User: What surface of the target does this nanobody cover? The target is YhcF, a GntR-family transcriptional regulator from Actinomycetes.

Target sequence: MFDGPEPIYIQIAEYLRREVLSEALGPGDQVMSTTQFATSYRINPATAAKAFTILVDEGVLEKRRGLGMFVTEGARHRLLEQRRAAFFTDRLDPVLAEARSLGLDPQTLIDHIRKGGAP

Starting nanobody: EVQLQASGGGLVQPGGSLRLSCAASGITSGIAYMSWYRQAPGKQREVVATIFSGGFTMYQDSVEGRFTISRDMAKNTVYLQMNSLKPEDTAVYFCNAREEYDPVTAYWGQGTQVTVSS

A model of the two together, with the target as the first chain:
């Protein structure tokens, strides 16, 4: 079961984003249906449809009338750009806030980043 | 170094059964999910079944009710029990794993051939 703390539709959307980011789903591939999610989870098909709507709004999926949902041509690029743009606020800044509370000065962090590699 | 070792393929008659296994090693940040994919000659690779860290499973429509994905958490091993096999299940089967904190990298095992012929 999708058993994380987030709503199920967020978890479905993240699963599909990872499939696209890893190239397990490529441009033009058809994604699994709301029926597959409903059958497997016994969840409301509207929940799966909400996840698909999010991905359409992000430009990751497109509806092809009568055929279903497909990965867009630029999906992976858009997802990478989105992840890069959000990296500082979502991943790095919280870690930097913790480092400040622990008394680590910026130069210590910079030196750590520069460690490794032979001269 | 993440390594996936898949095994259990073979030749069976229609209606027969096979059990695939895939052991993962070298994963340090936890597994988000593991999947079985298959690729028939001249066809695109397709997902067959997935099991998430919380135990949720998903199946391709054509195998639901016939295939069962399961796992042994202690061994980081996933299994695919394939029952009521059909000629159209003939393919190379690949296992795949995703780490919890790496949204981009997929780790692939070597393929194992499943052949269903009369």
């Amino acid at each position: 079961m999708f058993d994380g703390p987030e709503p199920i539709y967020i978890q479905i959307a993240e699963y599909l984003r990872r499939e696209v980011l890893s190239e397990a789903l490529g441009p033009g591939d058809q994604v699994m249906s709301t029926t597959q999610f409903a059958t497997s989870y016994r969840i409301n098909p509207a929940t799966a449809a909400k996840a698909f709507t999010i991905l359409v709004d992000e430009g990751v999926l497109e509806k092809r009338r009568g055929l279903g949902m497909f990965v867009t041509e630029g999906a992976r690029h858009r997802l990478l750009e989105q992840r890069r743009a959000a990296f500082f606020t979502d991943r790095l800044d919280p870690v930097l806030a913790e480092a400040r509370s622990l008394g680590l000065d910026p130069q210590t962090l910079i030196d750590h980043i520069r460690k490794g590699g032979a001269p | 170094e993440v390594q996936l070792q898949a095994s259990g393929g073979g030749l069976v008659q229609p209606g027969g059964s096979l059990r695939l296994s895939c052991a993962a090693s070298g994963i340090t940040s936890g597994i988000a999910y593991m999947s079985w994919y298959r690729q028939a000659p001249g066809k695109q690779r397709e997902v067959v079944a997935t099991i998430f860290s919380g135990g949720f499973t998903m199946y391709q429509d054509s195998v639901e009710g016939r295939f069962t994905i399961s796992r042994d958490m202690a061994k980081n091993t996933v299994y695919l029990q394939m029952n009521s096999l059909k000629p159209e299940d003939t393919a190379v089967y690949f296992c795949n794993a995703r780490e919890e904190y790496d949204p981009v990298t997929a780790y692939w095992g070597q393929g194992t051939q499943v052949t269903v012929s009369s």

Expert: It covers a mostly helical face containing target Y15, R18, E19, F37 and Y41, plus the N-terminal loop around F2. Binder Y33 lies against the first three, F52, F56 and M58 meet the aromatic rings, and R98 forms a salt bridge with E19. Nanobody numbering is sequential. All structures and binding changes here are computed, not measured.

User: What happens with R98L, Y101F and V104F in CDR3?

Expert: This mutant comes out far behind in the prediction, with no reliable placement. Leucine cannot reproduce R98's salt bridge to target E19 or its hydrogen bond to S22. The other two positions start with only marginal contact, though any of these swaps could contribute.

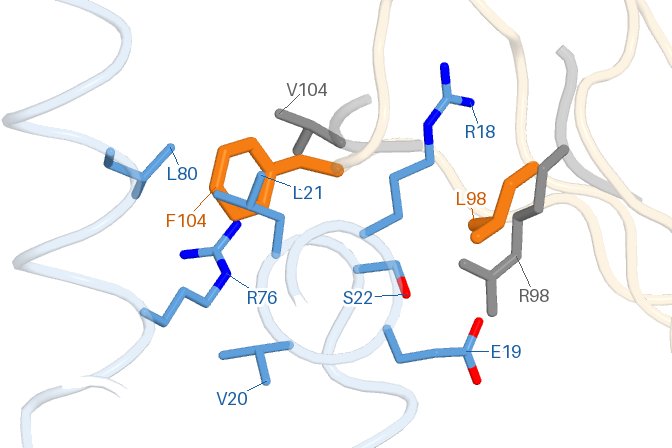
R98L and V104F on the parent's pose near target E19, S22 and L80, with old side chains gray, new ones orange and target residues blue. Dashes in these pictures mark polar contacts in a single prediction; some don't hold up in repeat predictions, and the text doesn't count them.

User: And F52S, in CDR2?

Expert: Computed binding goes down sharply, and no dependable pose emerges. F52 rests against target F2 and Y15, and a small polar serine probably leaves that aromatic patch unfilled.

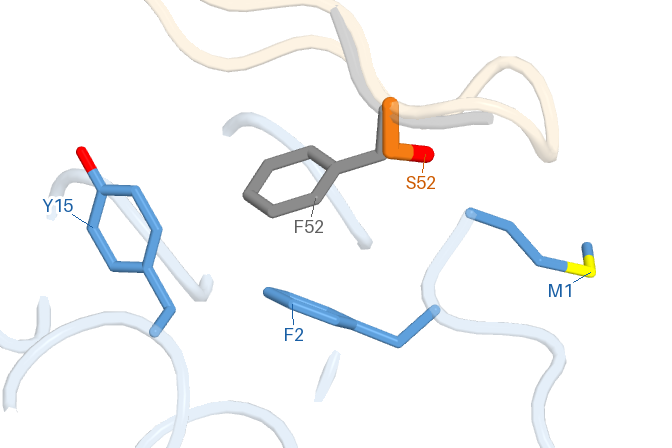
F52S on the parent's pose, beside target M1, F2 and Y15.

User: How about Y33F, G54D and D102Q?

Expert: They rank far lower, without a trustworthy pose. In CDR1, Y33F deletes the hydroxyl that bonds to target E19, while G54D puts a negative charge near target D3. Binder D102 only grazes R18. The swaps' effects can't be separated here.

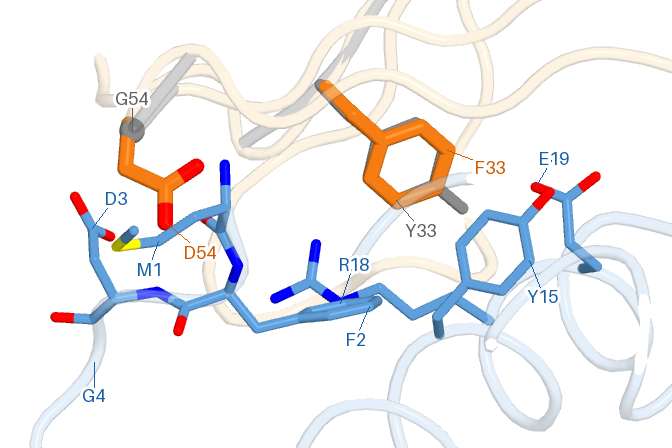
Y33F and G54D on the parent's pose, near target D3, Y15 and E19.

User: What does F56I do in CDR2?

Expert: It comes out far ahead in the prediction and becomes the parent sequence, the design that further swaps build on. Isoleucine touches target F2 and Y41, just as phenylalanine does, so the contacts don't explain the gain. A compact, branched side chain may simply fit better.

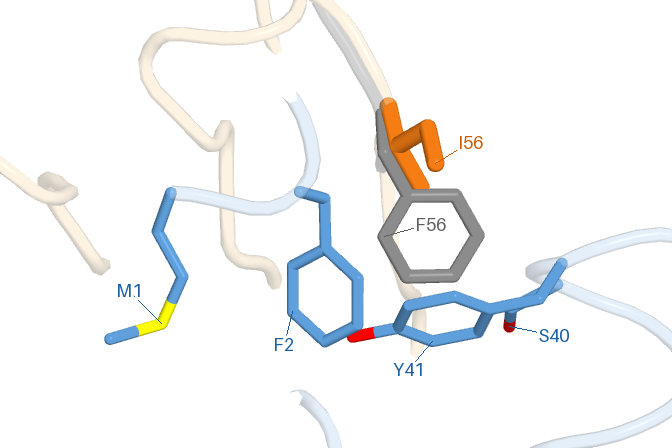
F56I beside target F2, S40 and Y41.

User: What about R98H with Y101W?

Expert: The pair is superior by the score, and both carry forward. H98 hydrogen-bonds to target E19, giving up arginine's salt bridge and its bonds to S22 and the R18 backbone. W101 makes a backbone hydrogen bond to target R91. Binder P103 and V104 settle against R18 and L80 respectively, while binder Y37 leaves A24. The salt bridge appears dispensable, but neither swap can claim the gain alone.

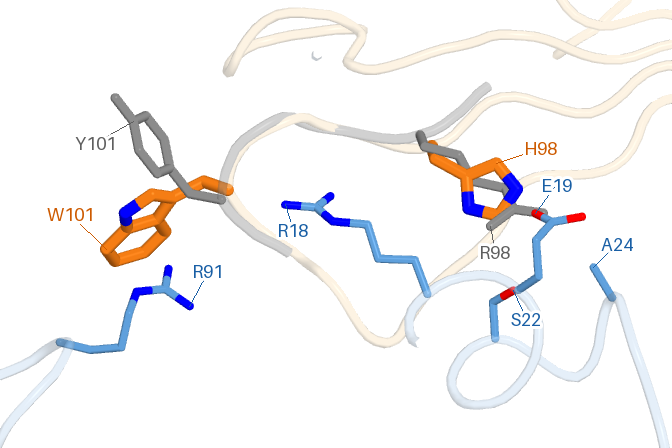
R98H and Y101W with target R18, E19, S22 and R91.

User: Suppose we combine Y33F, F52E and I56L.

Expert: That ranks lower, and the nanobody sits differently. F33 now meets target T34, P45, A46 and A49, L56 touches A38, and E52 makes only glancing contact. Losing the bond to target E19 while replacing an aromatic ring with a charge plausibly undermines the original pose.

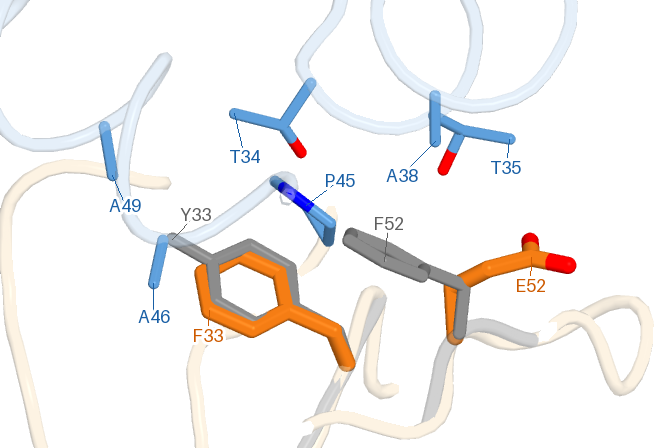
Y33F and F52E near target T34, A38 and P45, with the parent laid onto the mutant's pose.

User: And E99T, V104A and A106V in CDR3?

Expert: Together they are predicted to be harmful. T99 keeps the backbone bond to target R18, and V106 gains contact with S22. However, A104 touches L21 in place of L80, and binder S53 loses a hydrogen bond to D3. Shrinking residue 104 may cost useful hydrophobic contact, though it isn't isolated.

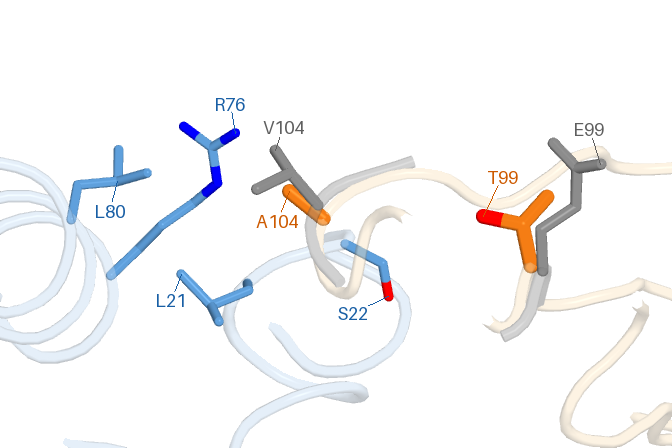
V104A and E99T, with target L21, S22 and L80.

User: What comes of G54N, W101Y and V104Y?

Expert: Computed binding goes up, making this the parent sequence. Y104 spans target L21, L80 and R83, whereas valine rests on L80 alone. N54 trades glycine's backbone bond with M1 for a bond to the F2 backbone and contact with F2 and D3. Binder A32 and Y33 also reach F2 as several M1 contacts disappear. Y101 loses the bond to R91 and has no stable partner, so the other two swaps are likelier sources of the gain.

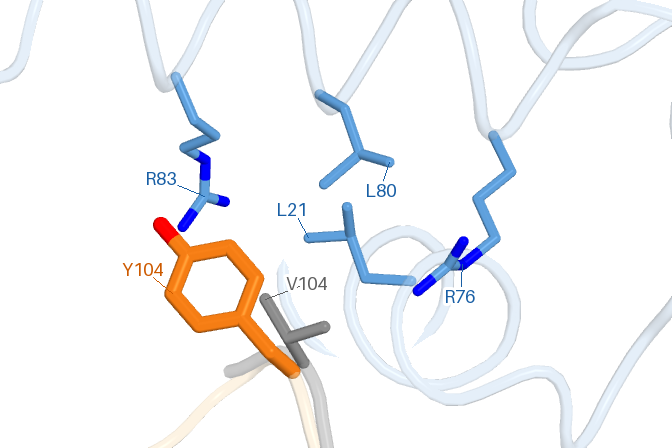
V104Y beside target L21, L80 and R83.

User: How do Y33F, S53N and Y104T fare?

Expert: They come out far behind in the prediction, and the pose is uncertain. F33 lacks the hydroxyl for target E19, and threonine is probably too short to span L21, L80 and R83. S53 only brushes F2 and D3, so its replacement is harder to interpret.

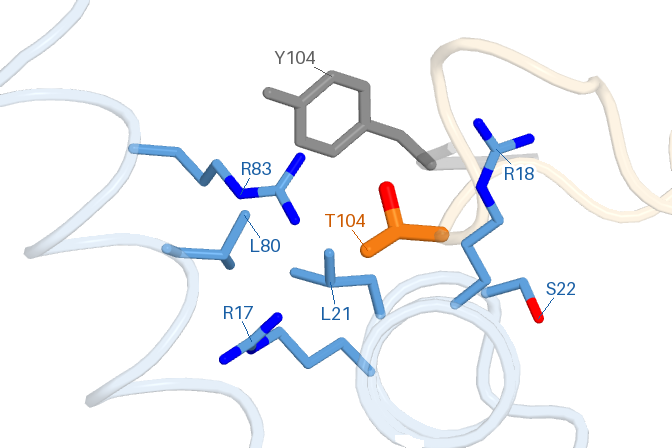
Y104T on the parent's pose, near target L21, L80 and R83.

User: What about Y33F alone?

Expert: It is inferior by the score. The ring still lies against target F2, Y15 and R18, but both the contact and the hydrogen bond with E19 vanish. Since only the hydroxyl is removed, this is good evidence that its bond to the carboxylate matters in the model.

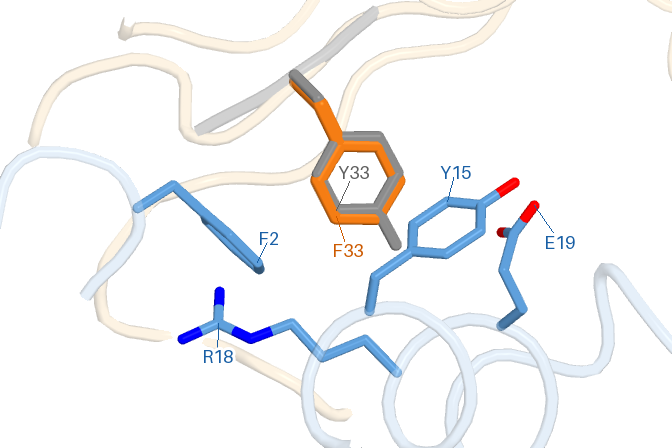
Y33F with target F2, Y15, R18 and E19.

User: And T50F with M58Y, in CDR2?

Expert: Computed binding falls steeply, leaving no credible pose. M58 nestles among target Y15, M32, F37 and S40, and T50 sits at the edge of Y15. Adding bulky rings at both positions may overcrowd that space.

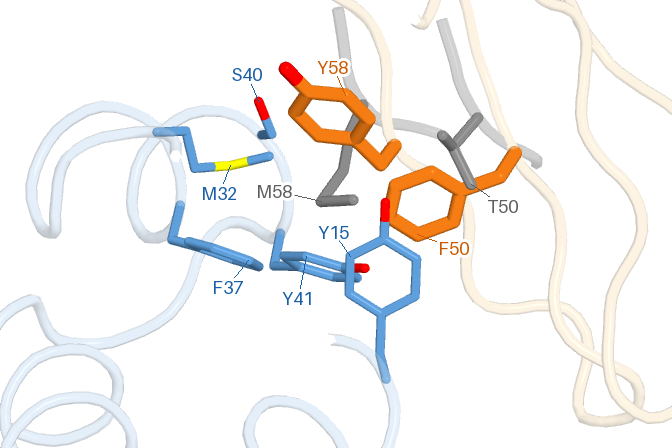
M58Y and T50F near target Y15, M32 and F37.

User: What does M58L do?

Expert: It is predicted to be harmless, ranking about level, and the parent sequence keeps methionine. Leucine retains the contacts with target Y15, M32, F37 and S40 and adds Y41. This hollow seems to accept either medium-sized hydrophobic side chain.

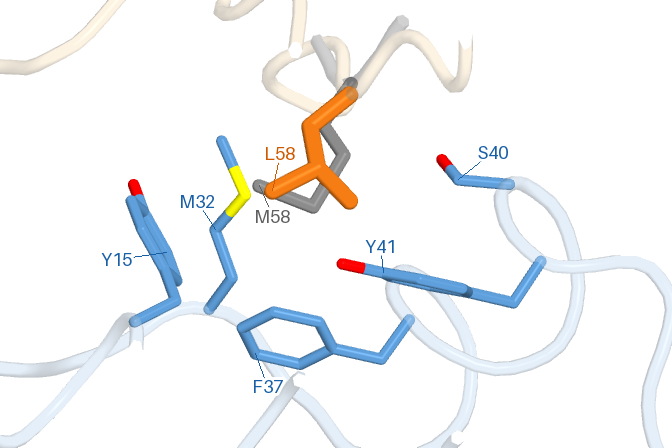
M58L among target Y15, M32, F37 and Y41.

User: How about Y33I, Y104P and T105F?

Expert: This mutant ranks far lower and cannot be placed reliably. Isoleucine has neither Y33's ring nor its hydroxyl for target E19. Proline removes the ring covering L21, L80 and R83 and may distort CDR3, while T105F adds bulk at a faint contact with S22. Any of these could contribute.

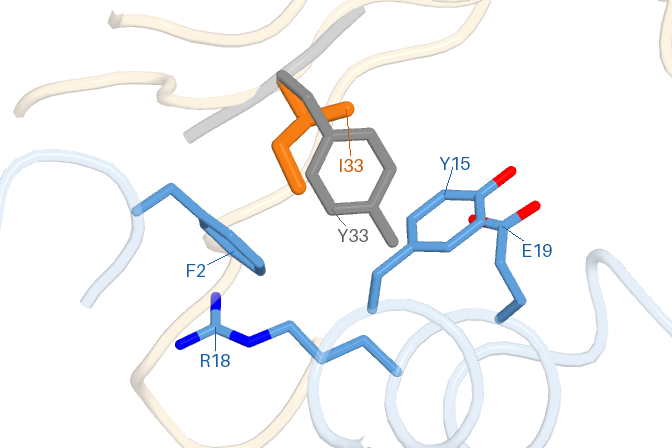
Y33I on the parent's pose, beside target Y15, R18 and E19.

User: And I56L with E99R?

Expert: The pair comes out behind in the prediction. L56 keeps target Y41 but loses S40, while R99 preserves the backbone bond to R18. Binder A32 and Y33 slip off F2, Y33 also leaves R18, and contacts with M1 return. Leucine's shape or the charge reversal could be behind this rearrangement.

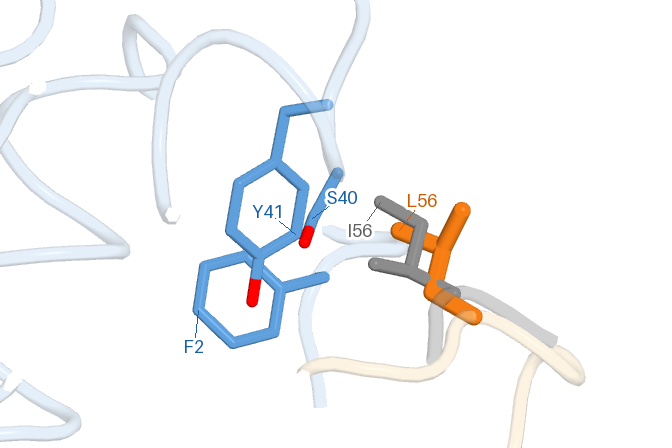
I56L beside target F2, S40 and Y41.

User: What happens with T57S, Y59L and Y104W?

Expert: Computed binding goes down. S57 keeps the backbone bond to target S40, and W104 covers the same L21, L80 and R83 as tyrosine. However, L59 loses the backbone bond to Q36, binder D61 loses its own bond to Q36, and Y33 leaves R18. That suggests loosening around Q36, without singling out a swap.

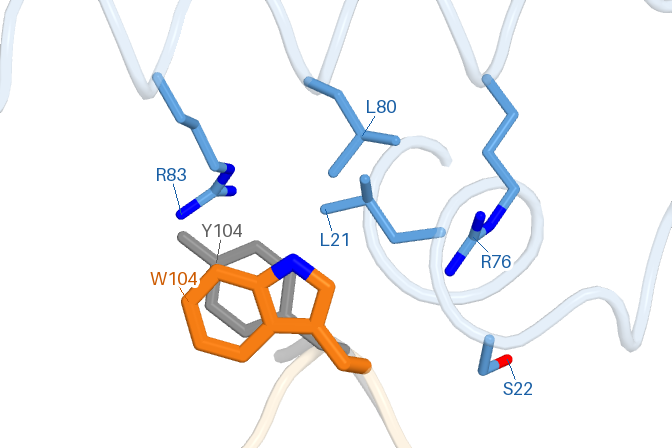
Y104W near target L21, L80 and R83.

User: What about Y101W by itself?

Expert: It ranks about the same and isn't kept. Neither ring holds a lasting target contact, although binder D61 loses its bond to Q36. The choice between these rings seems unimportant here, which supports attributing the earlier three-swap gain to G54N, V104Y or both.

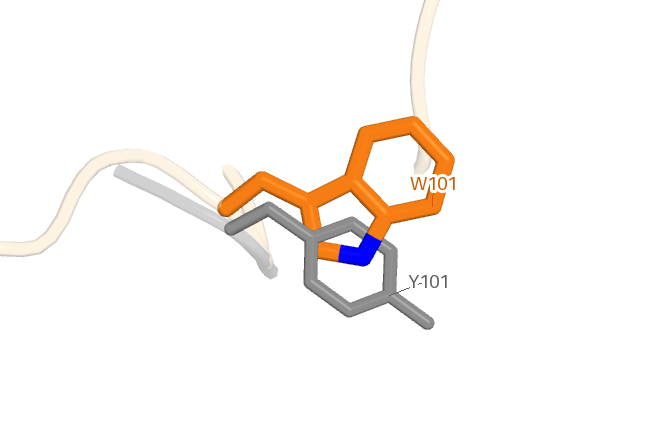
Y101W, with no target residue close enough to show.

User: And Y33M with F52W?

Expert: They are far inferior by the score, with no convincing pose. Methionine cannot replace Y33's hydrogen bond to target E19, and tryptophan may be too large for F52's place against F2 and Y15. Either could disrupt this shared patch.

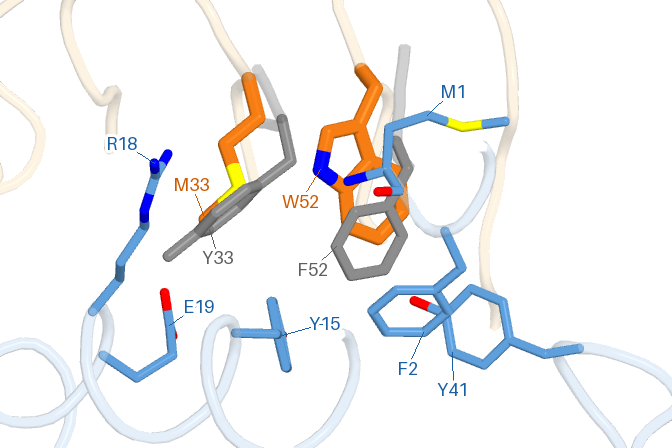
Y33M and F52W on the parent's pose, near target F2, Y15 and E19.

User: What do S53F and N54D do?

Expert: The combination is predicted to be harmful. Neither new residue keeps steady contact with the target, binder A32 and Y33 lose F2, and Y33 also loses R18. Aspartate lacks the amide that can donate a hydrogen bond to the F2 backbone, and it may repel D3. The bulk of F53 could also displace the loop.

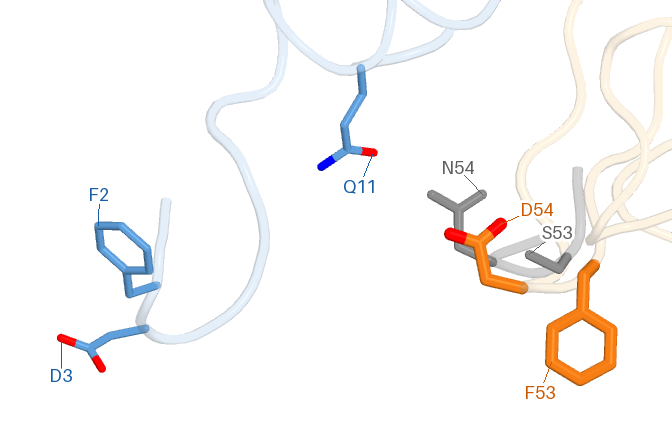
N54D and S53F near target F2, D3 and Q11.

User: Which design is best overall?

Expert: The one carrying G54N, F56I, R98H and V104Y, with position 101 back at tyrosine. It ranks far above the start and has a confidently predicted interface.

Final sequence: EVQLQASGGGLVQPGGSLRLSCAASGITSGIAYMSWYRQAPGKQREVVATIFSNGITMYQDSVEGRFTISRDMAKNTVYLQMNSLKPEDTAVYFCNAHEEYDPYTAYWGQGTQVTVSS

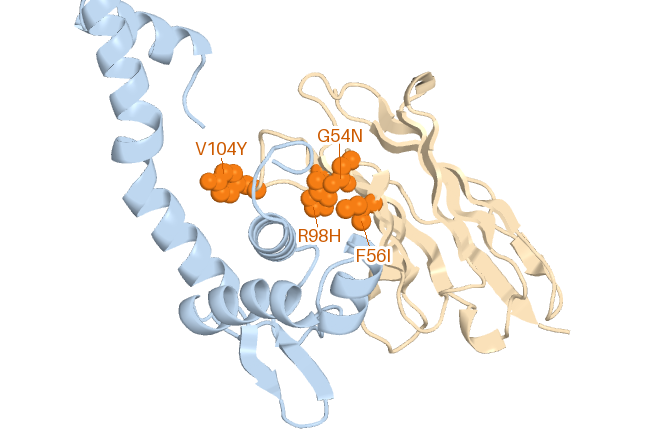
The final complex, with the target pale blue, the binder pale orange and side chains that differ from the start as orange spheres.

User: So what does this target want from a binder?

Expert: The predictions favor hydrogen-bond donors around target E19, supplied by binder Y33, Y37 and H98, with the clearest evidence for the Y33 hydroxyl. They also favor well-fitted hydrophobic side chains: phenylalanine at binder 52 against F2 and Y15, isoleucine at 56 against S40 and Y41, and methionine or leucine at 58 against Y15, M32 and F37.

At the edges, they favor a neutral amide at binder 54 for the F2 backbone and tyrosine at 104 across L21, L80 and R83, though these two arrive together. Backbone bonds to target R18, Q36 and S40 complete the interface, while binder 101 accepts tyrosine or tryptophan.

The predictions argue against removing the Y33 hydroxyl or putting serine at 52. More tentatively, since the evidence comes from combined swaps, they discourage an acid near target D3, a nonpolar residue at binder 98, extra bulk at 50, 52 or 58, and a small side chain at 104.